# Changing an antibody Fv against a DUF6455 protein

The target is a DUF6455 domain-containing protein from Salinarimonas, possibly just one domain of it.

Target sequence: MLSILTARTQANAESFRRMCDRTGYDPARAGEHPLAFALAARRCVFCRRTEACRVYLETPGDEAPDFCPNAFFFETRGEI

Starting Fv, numbered sequentially along each chain: VH: EVKLEESGGGLVQPGGSMKLSCAASGFIFRYYDMDWVRQSPEKGLEWVAEIEISRSEPAIHYAESVKGRFTVSRDDSKSSVYLQMNSLRAEDTGIYYCSGFALYYWGQGTLVTVSA VL: QVVLTQSPGIMSASPGEKVTITCSASSSSLFFYWFQQKPGTSPKLWIYSTSNLVSGVPARFRGSGSGTSYSLTISRMEAEDAATYYCQQHYDDTWTFGGGTKLEIK

Predicted structure:
């Protein structure tokens, strides 16, 4: 479990979960590539693109999240 | 099969400049943040800089001790990361490592000696 | 800004002894790592996210901790475990290493 001390990092942790849902990444698969999963979670926790991520998650559509440093992690379903 | 090979180190006078290079192979370079970490007997391991991946503009971060003097850059087409070091000081002396995938991959290091 | 204080700076252990190395942080973070380094080689990521062993790290190693207090434990010292161990914290956009603990075999 990630413990977040600020409003930004708390919102980012929730956004990581929502990005997994949006992109079809199943967190139960974390054991297949555990270091890649851990790094993706860390990158979201400290991400400074919180608002862009929130807007993306609230906007239905097929567009890739090109603002997102984890976009490739989500595209490959953690197989990087 | 992953290789990170640093180059460009050597002897330089205080106030001088030097550019380090790191060539990567064995993984898909554009998918990974890249870091520079240095090591000296006096300070041990010290993180220097990170350049993140970016779909538009990469985020760049520096240790406070090097801000304004060092510039990190990357060229994904050459699978390479660079460290431009200016206004060098004796305390910048050390082995400089290129590292990737959140400090999982490491090169062998290149020695930088800043001495009069 | 974050300072990591490792203890002890140097220690010796006989084969089979339990070893504990500690790392104290000036502020808390969830993202704690341990590195092993042997002379003449690059550091190796050893433990990530406090307690997860990197693939290939022997099961006798354990990482633990929370808040500002973290430790690396070797249940039974082996000669090959002699090395310098560094803790490392990632917080926001910076990375901080501890000063290192040199572990020697008796």
């Amino acid at each position: 479990m990630l413990s977040i001390l600020t409003a930004r990092t708390q919102a980012n942790a929730e956004s990581f979960r929502r990005m997994c849902d949006r992109t079809g990444y199943d967190p139960a698969r974390a054991g297949e590539h555990p270091l890649a999963f851990a790094l993706a979670a860390r990158r979201c926790v400290f991400c400074r693109r919180t608002e862009a991520c929130r807007v993306y998650l609230e906007t239905p559509g097929d567009e890739a999240p090109d603002f997102c440093p984890n976009a490739f992690f989500f595209e490959t379903r953690g197989e990087i | 099969e992953v290789k990170l090979e640093e180059s460009g180190g050597g002897l330089v006078q205080p106030g001088g400049s030097m550019k380090l290079s790191c060539a990567a192979s064995g993984f898909i370079f554009r998918y990974y943040d890249m870091d520079w970490v240095r090591q000296s007997p006096e300070k041990g391991l010290e993180w220097v800089a990170e350049i993140e991946i970016s779909r538009s503009e990469p985020a760049i971060h520096y240790a406070e001790s090097v801000k304004g003097r060092f510039t990190v850059s990357r060229d994904d087409s050459k699978s390479s990361v660079y460290l431009q070091m200016n206004s060098l000081r004796a305390e910048d002396t050390g082995i400089y490592y290129c590292s990737g995938f959140a400090l999982y991959y490491w090169g062998q290091g290149t020695l930088v000696t800043v001495s009069a | 800004q974050v300072v990591l204080t490792q203890s002890p700076g140097i220690m010796s252990a006989s084969p089979g002894e339990k070893v504990t190395i500690t790392c104290s942080a000036s502020s808390s973070s969830l993202f704690f790592y341990w590195f092993q380094q042997k002379p003449g080689t690059s550091p190796k990521l050893w433990i990530y996210s406090t307690s997860n062993l990197v693939s290939g790290v022997p099961a006798r190693f354990r990482g633990s901790g929370s808040g500002t207090s973290y430790s690396l434990t070797i249940s039974r010292m082996e000669a090959e475990d002699a090395a310098t161990y560094y803790c490392q914290q990632h917080y926001d956009d910076t990375w901080t290493f501890g000063g290192g603990t040199k572990l020697e075999i008796k």

All structures and binding effects described here are computed, and none is measured.

## Round 1: VL Y33F, S49T and Y91N

Problem: VL Y33 grazes target L39 and R42, VL S49 grazes target A38, and VL Y91 rests on target F46. Do these changes leave predicted binding better or worse than the baseline, the best design so far?

Solution: Worse, so the starting design stays. VL F33 settles against target L39 and VL T49 still grazes A38, but VL N91 hardly reaches F46. Lost aromatic packing may contribute, though no change is tested alone.

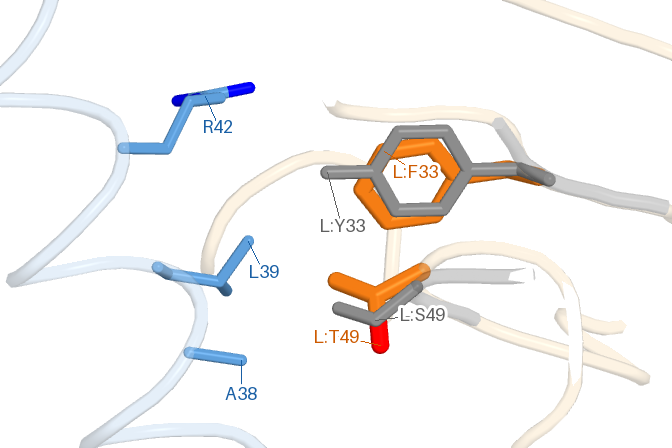
VL Y33F and S49T near target A38, L39 and R42, with old side chains gray, new ones orange and target residues blue. Dashes in these pictures mark polar contacts in a single prediction; the text counts only contacts that most of the models share.

## Round 2: VH S56T

Problem: VH S56, in CDR-H2, has no lasting target contact. What does threonine do to predicted affinity?

Solution: It leaves it about the same and is not kept. VH T56 meets target D66, apparently to little effect.

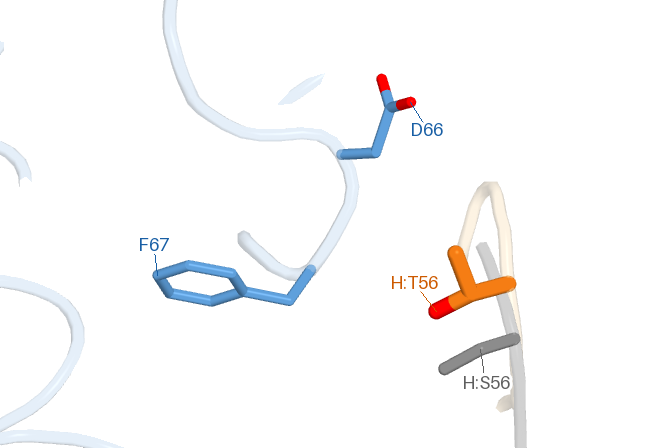
VH S56T beside target D66 and F67.

## Round 3: VH Y32V and F101L, VL Y33M

Problem: VH Y32 brushes target I80, VH F101 lies against target L35, A36 and L39, and VL Y33 grazes target L39 and R42. What are these changes likely to do to binding?

Solution: Likely diminish it, so the baseline stands. VH V32 loses contact, VH L101 moves to target I80, and VL M33 meets target R42. The pose shifts and VL H90 loses its hydrogen bond to target R42, making blame hard to assign.

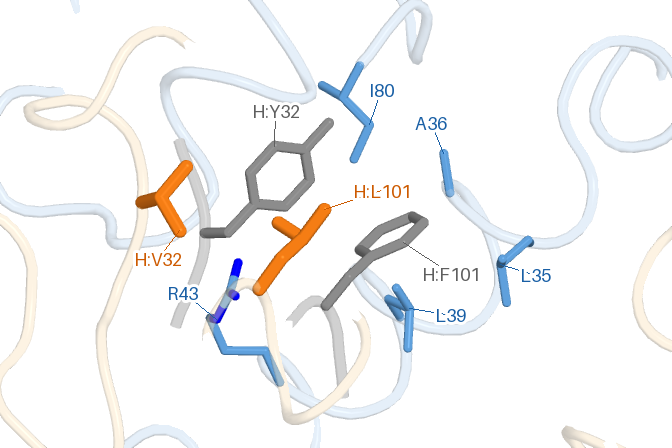
VH F101L and Y32V with target L35, A36, L39, R43 and I80.

## Round 4: VH D33L and E52L, VL L30S

Problem: VH D33 forms a salt bridge with target R43, VH E52 skims target P69, and VL L30 touches target S3. Is this variant predicted to bind more strongly?

Solution: No, it appears to bind far more weakly and is dropped. VH L52 still skims target P69, while VL S30 loses contact. VH L33 lies against target R43 but cannot balance its charge, plausibly part of the cost.

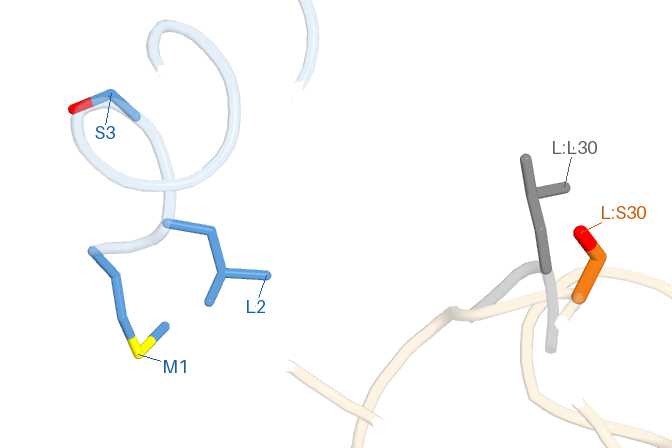
VL L30S near target M1, L2 and S3.

## Round 5: VL F31P

Problem: VL F31, in CDR-L1, nestles against target L2, R42, V45 and F46. Does proline sacrifice predicted binding strength?

Solution: Yes, so phenylalanine stays. VL P31 makes no lasting contact. Proline probably cannot cover this largely hydrophobic patch, and it may also constrain the loop.

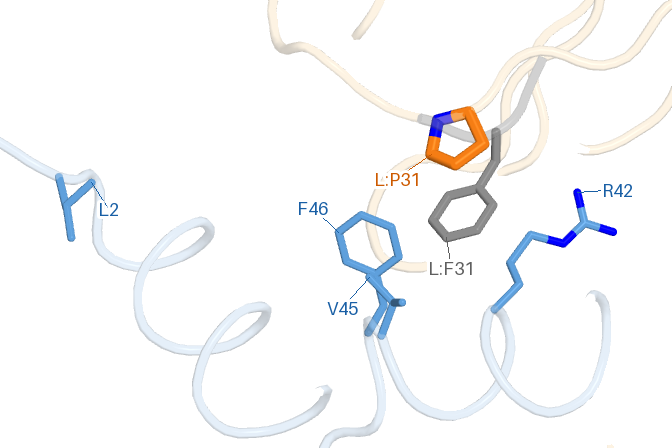
VL F31P with target L2, R42, V45 and F46.

## Round 6: VH D33K, I53E and A102M

Problem: VH D33 pairs with target R43, VH I53 rests on target P69, and VH A102 touches target L39. Would these changes likely compromise the binder's hold?

Solution: Yes, they likely would, and none is kept. VH K33 loses the salt bridge, VH E53 stays on target P69, and VH M102 reaches target R42 and R43. The pose shifts, separating VH R55 from target E75. Charge reversal and added bulk near the arginines are both suspects.

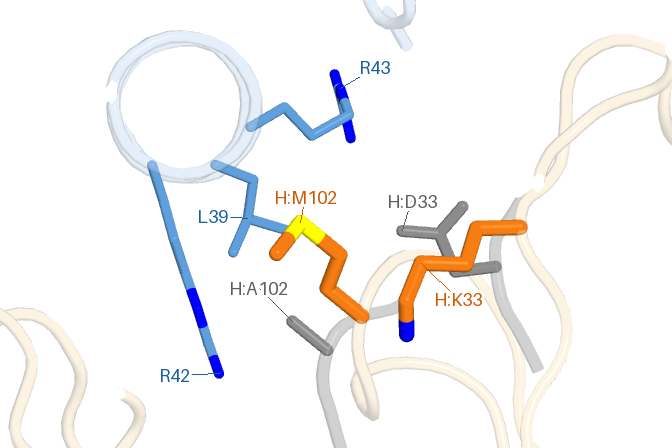
VH A102M and D33K near target L39, R42 and R43.

## Round 7: VL L30N, D92L and D93W

Problem: VL L30 touches target S3, VL D92 forms salt bridges with target R8 and R48, and VL D93 grazes R48. Is predicted binding better or worse after these changes?

Solution: Worse, so the baseline holds. VL N30 loses contact and VL L92 meets target L5 and F46. VL W93 lies against target R8, F46 and R48 and hydrogen-bonds to the F46 backbone. The new packing seemingly cannot replace the salt bridges.

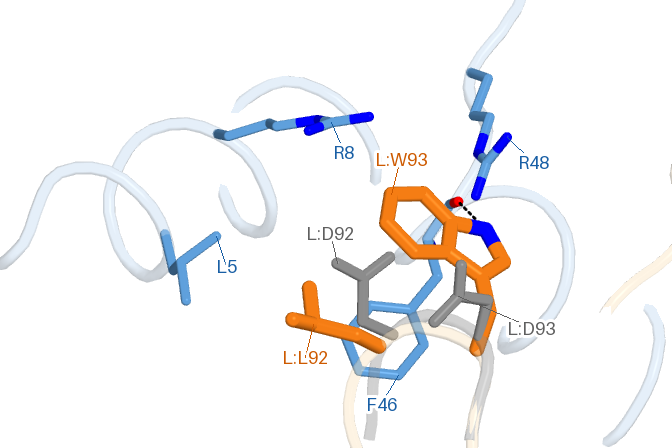
VL D92L and D93W with target L5, R8, F46 and R48.

## Round 8: VH S56T and A102G, VL D93N

Problem: VH S56 has no lasting contact, VH A102 touches target L39, and VL D93 grazes target R48. How does this combination affect predicted affinity?

Solution: It raises it, and all three changes enter the baseline. VH T56 meets target D66, VH G102 skims L39 and R42, and VL N93 still grazes R48. Elsewhere, VH Y31 gains a hydrogen bond to target E75 and VL D92 reaches target F46. Since VH S56T alone is neutral, the other changes probably matter, perhaps by letting the loops settle differently.

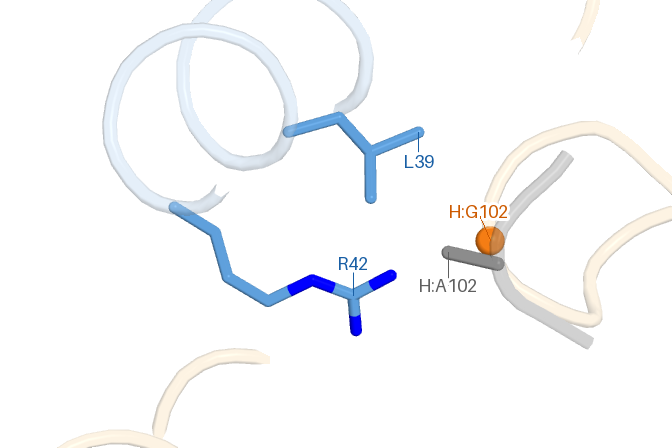
VH A102G beside target L39 and R42.

## Round 9: VL D92M

Problem: VL D92, in CDR-L3, pairs with target R8 and R48 and touches target F46. What is methionine likely to do to binding?

Solution: Likely diminish it, so aspartate stays. VL M92 keeps the F46 contact but loses the salt bridges, and VL H90 loses its hydrogen bond to target R42. This single change suggests that the negative charge matters.

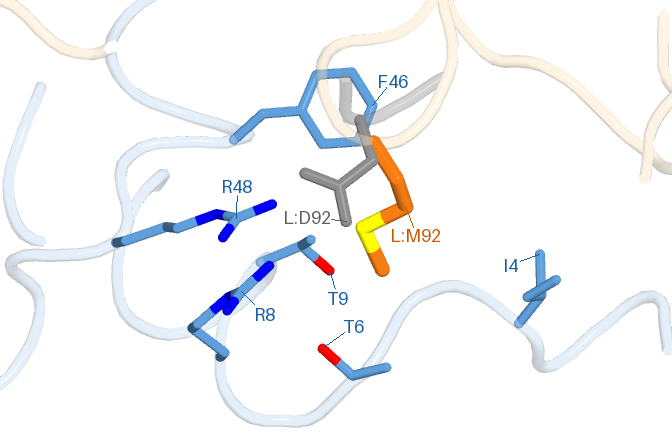
VL D92M among target I4, T6, R8, T9, F46 and R48.

## Round 10: VL W95K

Problem: VL W95, in CDR-L3, now only brushes target R42. Is the lysine variant predicted to bind more strongly?

Solution: Yes, and it becomes the baseline. VL K95 sits near target R42, where like charges should repel, so its own contacts do not explain the gain. A new hydrogen bond from VL N93 to the target F46 backbone may help.

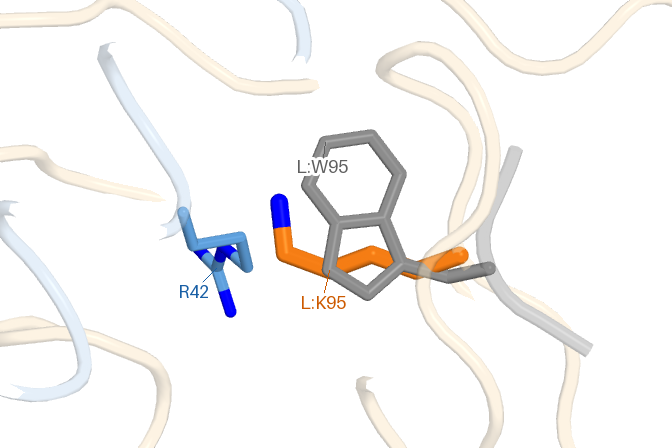
VL W95K beside target R42.

## Round 11: VH R55K and F101K, VL Y33V

Problem: VH R55 lies against target D66, A71 and F72, with salt bridges to D66 and E75. VH F101 covers target L35, A36, L39 and I80, and VL Y33 hydrogen-bonds to target R42. Do these changes sacrifice predicted strength?

Solution: No, strength is roughly preserved, and the baseline stays. VH K55 keeps its packing and the bridge to target E75, VH K101 retains only L35, and VL V33 loses contact. A new salt bridge from VH E50 to target R42 may offset the losses.

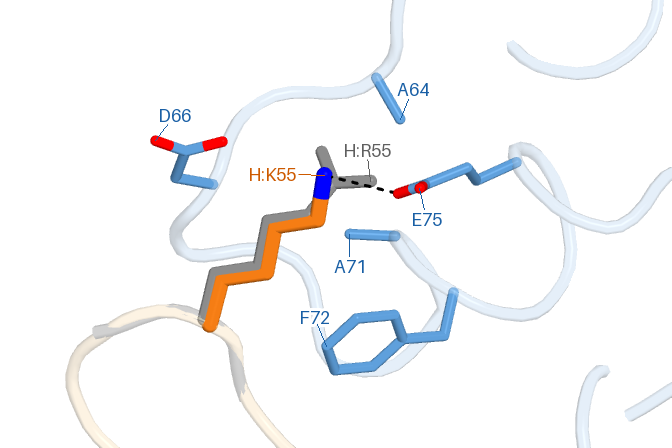
VH R55K with target A64, D66, A71, F72 and E75.

## Round 12: VL Y91H

Problem: VL Y91, in CDR-L3, rests on target F46. Would histidine likely compromise the hold?

Solution: Unlikely; the hold probably stays about the same, and tyrosine is retained. VL H91 also rests on target F46, suggesting that a smaller ring suffices.

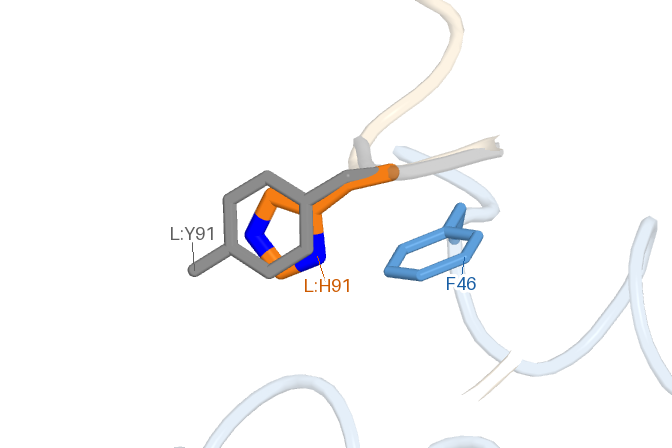
VL Y91H beside target F46.

## Round 13: VH Y31V, VL L30Y and F31K

Problem: VH Y31 lies against target F72, T76 and I80 and hydrogen-bonds to E75. VL L30 touches target I4, and VL F31 covers target R42, V45 and F46. Do these changes leave predicted binding better or worse?

Solution: Far worse, and they are discarded. The variant cannot be placed reliably on the target, so its contacts are unknown. Removing a well-packed aromatic ring from each chain is a plausible cause.

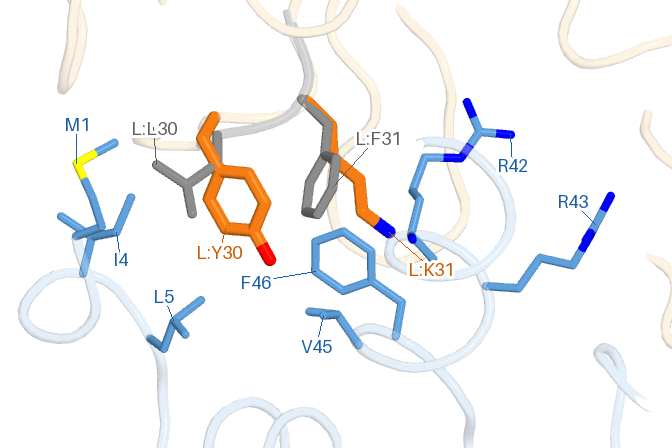
VL F31K and L30Y, laid onto the earlier design's pose, near target M1, I4, L5, R42, R43, V45 and F46.

## Round 14: VH I53A and R55K, VL V54I

Problem: VH I53 now touches target F72. VH R55 lies against target D66, A71 and F72, pairing with D66 and E75, while VL V54 has no lasting contact. What happens to predicted affinity?

Solution: It rises, making this the baseline. VH A53 still touches target F72, VH K55 keeps its packing and the E75 bridge, and VL I54 grazes target L35. A less crowded CDR-H2 may fit better, but the contacts single out no cause.

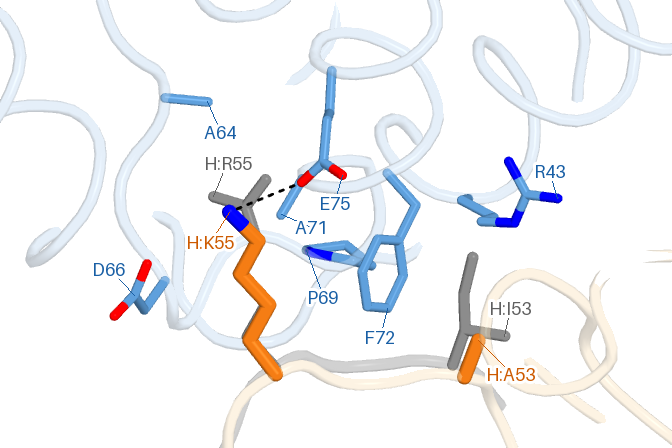
VH R55K and I53A with target R43, A64, D66, P69, A71, F72 and E75.

## Round 15: VH Y104F

Problem: VH Y104, in CDR-H3, rests on target L35. What is phenylalanine likely to do to binding?

Solution: Likely very little, so tyrosine stays. VH F104 keeps the contact, implying that the hydroxyl is dispensable.

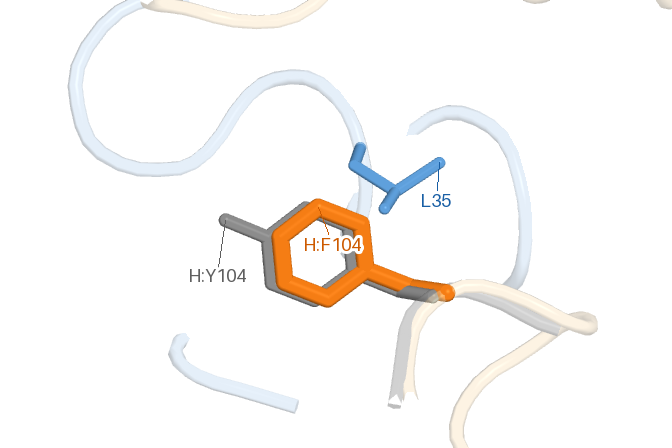
VH Y104F beside target L35.

## Round 16: VL Y33W, Y91F and K95T

Problem: VL Y33 hydrogen-bonds to target R42, VL Y91 rests on target F46, and VL K95 sits near R42. Is this variant predicted to bind more strongly?

Solution: No, it appears comparable and is not adopted. VL W33 trades the hydrogen bond for packing on target L35 and L39, VL F91 touches target I4 and F46, and VL T95 loses contact. VL F31 also leaves target V45, so gains and losses may cancel.

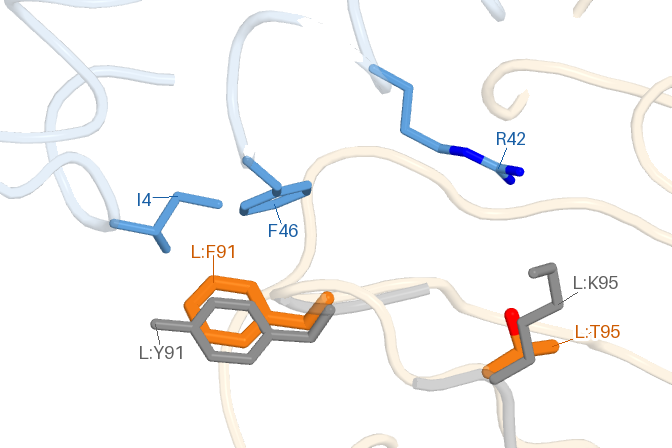
VL Y91F and K95T with target I4, R42 and F46.

## The overall best design

The round 14 design is the best, with a confidently modelled interface and far better predicted binding than the start. It carries VH I53A, R55K, S56T and A102G, and VL V54I, D93N and W95K.

Final sequence: VH: EVKLEESGGGLVQPGGSMKLSCAASGFIFRYYDMDWVRQSPEKGLEWVAEIEASKTEPAIHYAESVKGRFTVSRDDSKSSVYLQMNSLRAEDTGIYYCSGFGLYYWGQGTLVTVSA VL: QVVLTQSPGIMSASPGEKVTITCSASSSSLFFYWFQQKPGTSPKLWIYSTSNLISGVPARFRGSGSGTSYSLTISRMEAEDAATYYCQQHYDNTKTFGGGTKLEIK

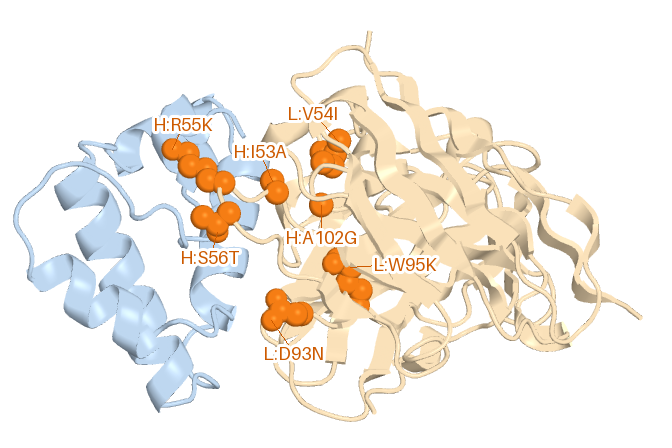
The final complex, with the target pale blue, the binder pale orange and side chains that differ from the start as orange spheres.

## What this target wants

The predictions favor acidic side chains facing target arginines: VL D92 for R8 and R48 and, on evidence from combined changes only, VH D33 for R43. At VH 55, lysine or arginine pairs with target E75.

They also favor aromatic rings on the target's helices: VL F31 on R42, V45 and F46, and VH Y31 on F72 and T76. Tyrosine or histidine at VL 91 suits target F46. Target L35 is covered by VH F101, tyrosine or phenylalanine at VH 104, and the untested framework residues VL L45 and Y48, although VH F101 is replaceable in one combination.

Small residues at VH 53 and 102 accompany predicted gains without being tested alone, and lysine outperforms tryptophan at VL 95 for unclear reasons. Above all, the predictions argue against trading the aspartates' salt bridges for hydrophobic bulk, or stripping the ring from VL 31.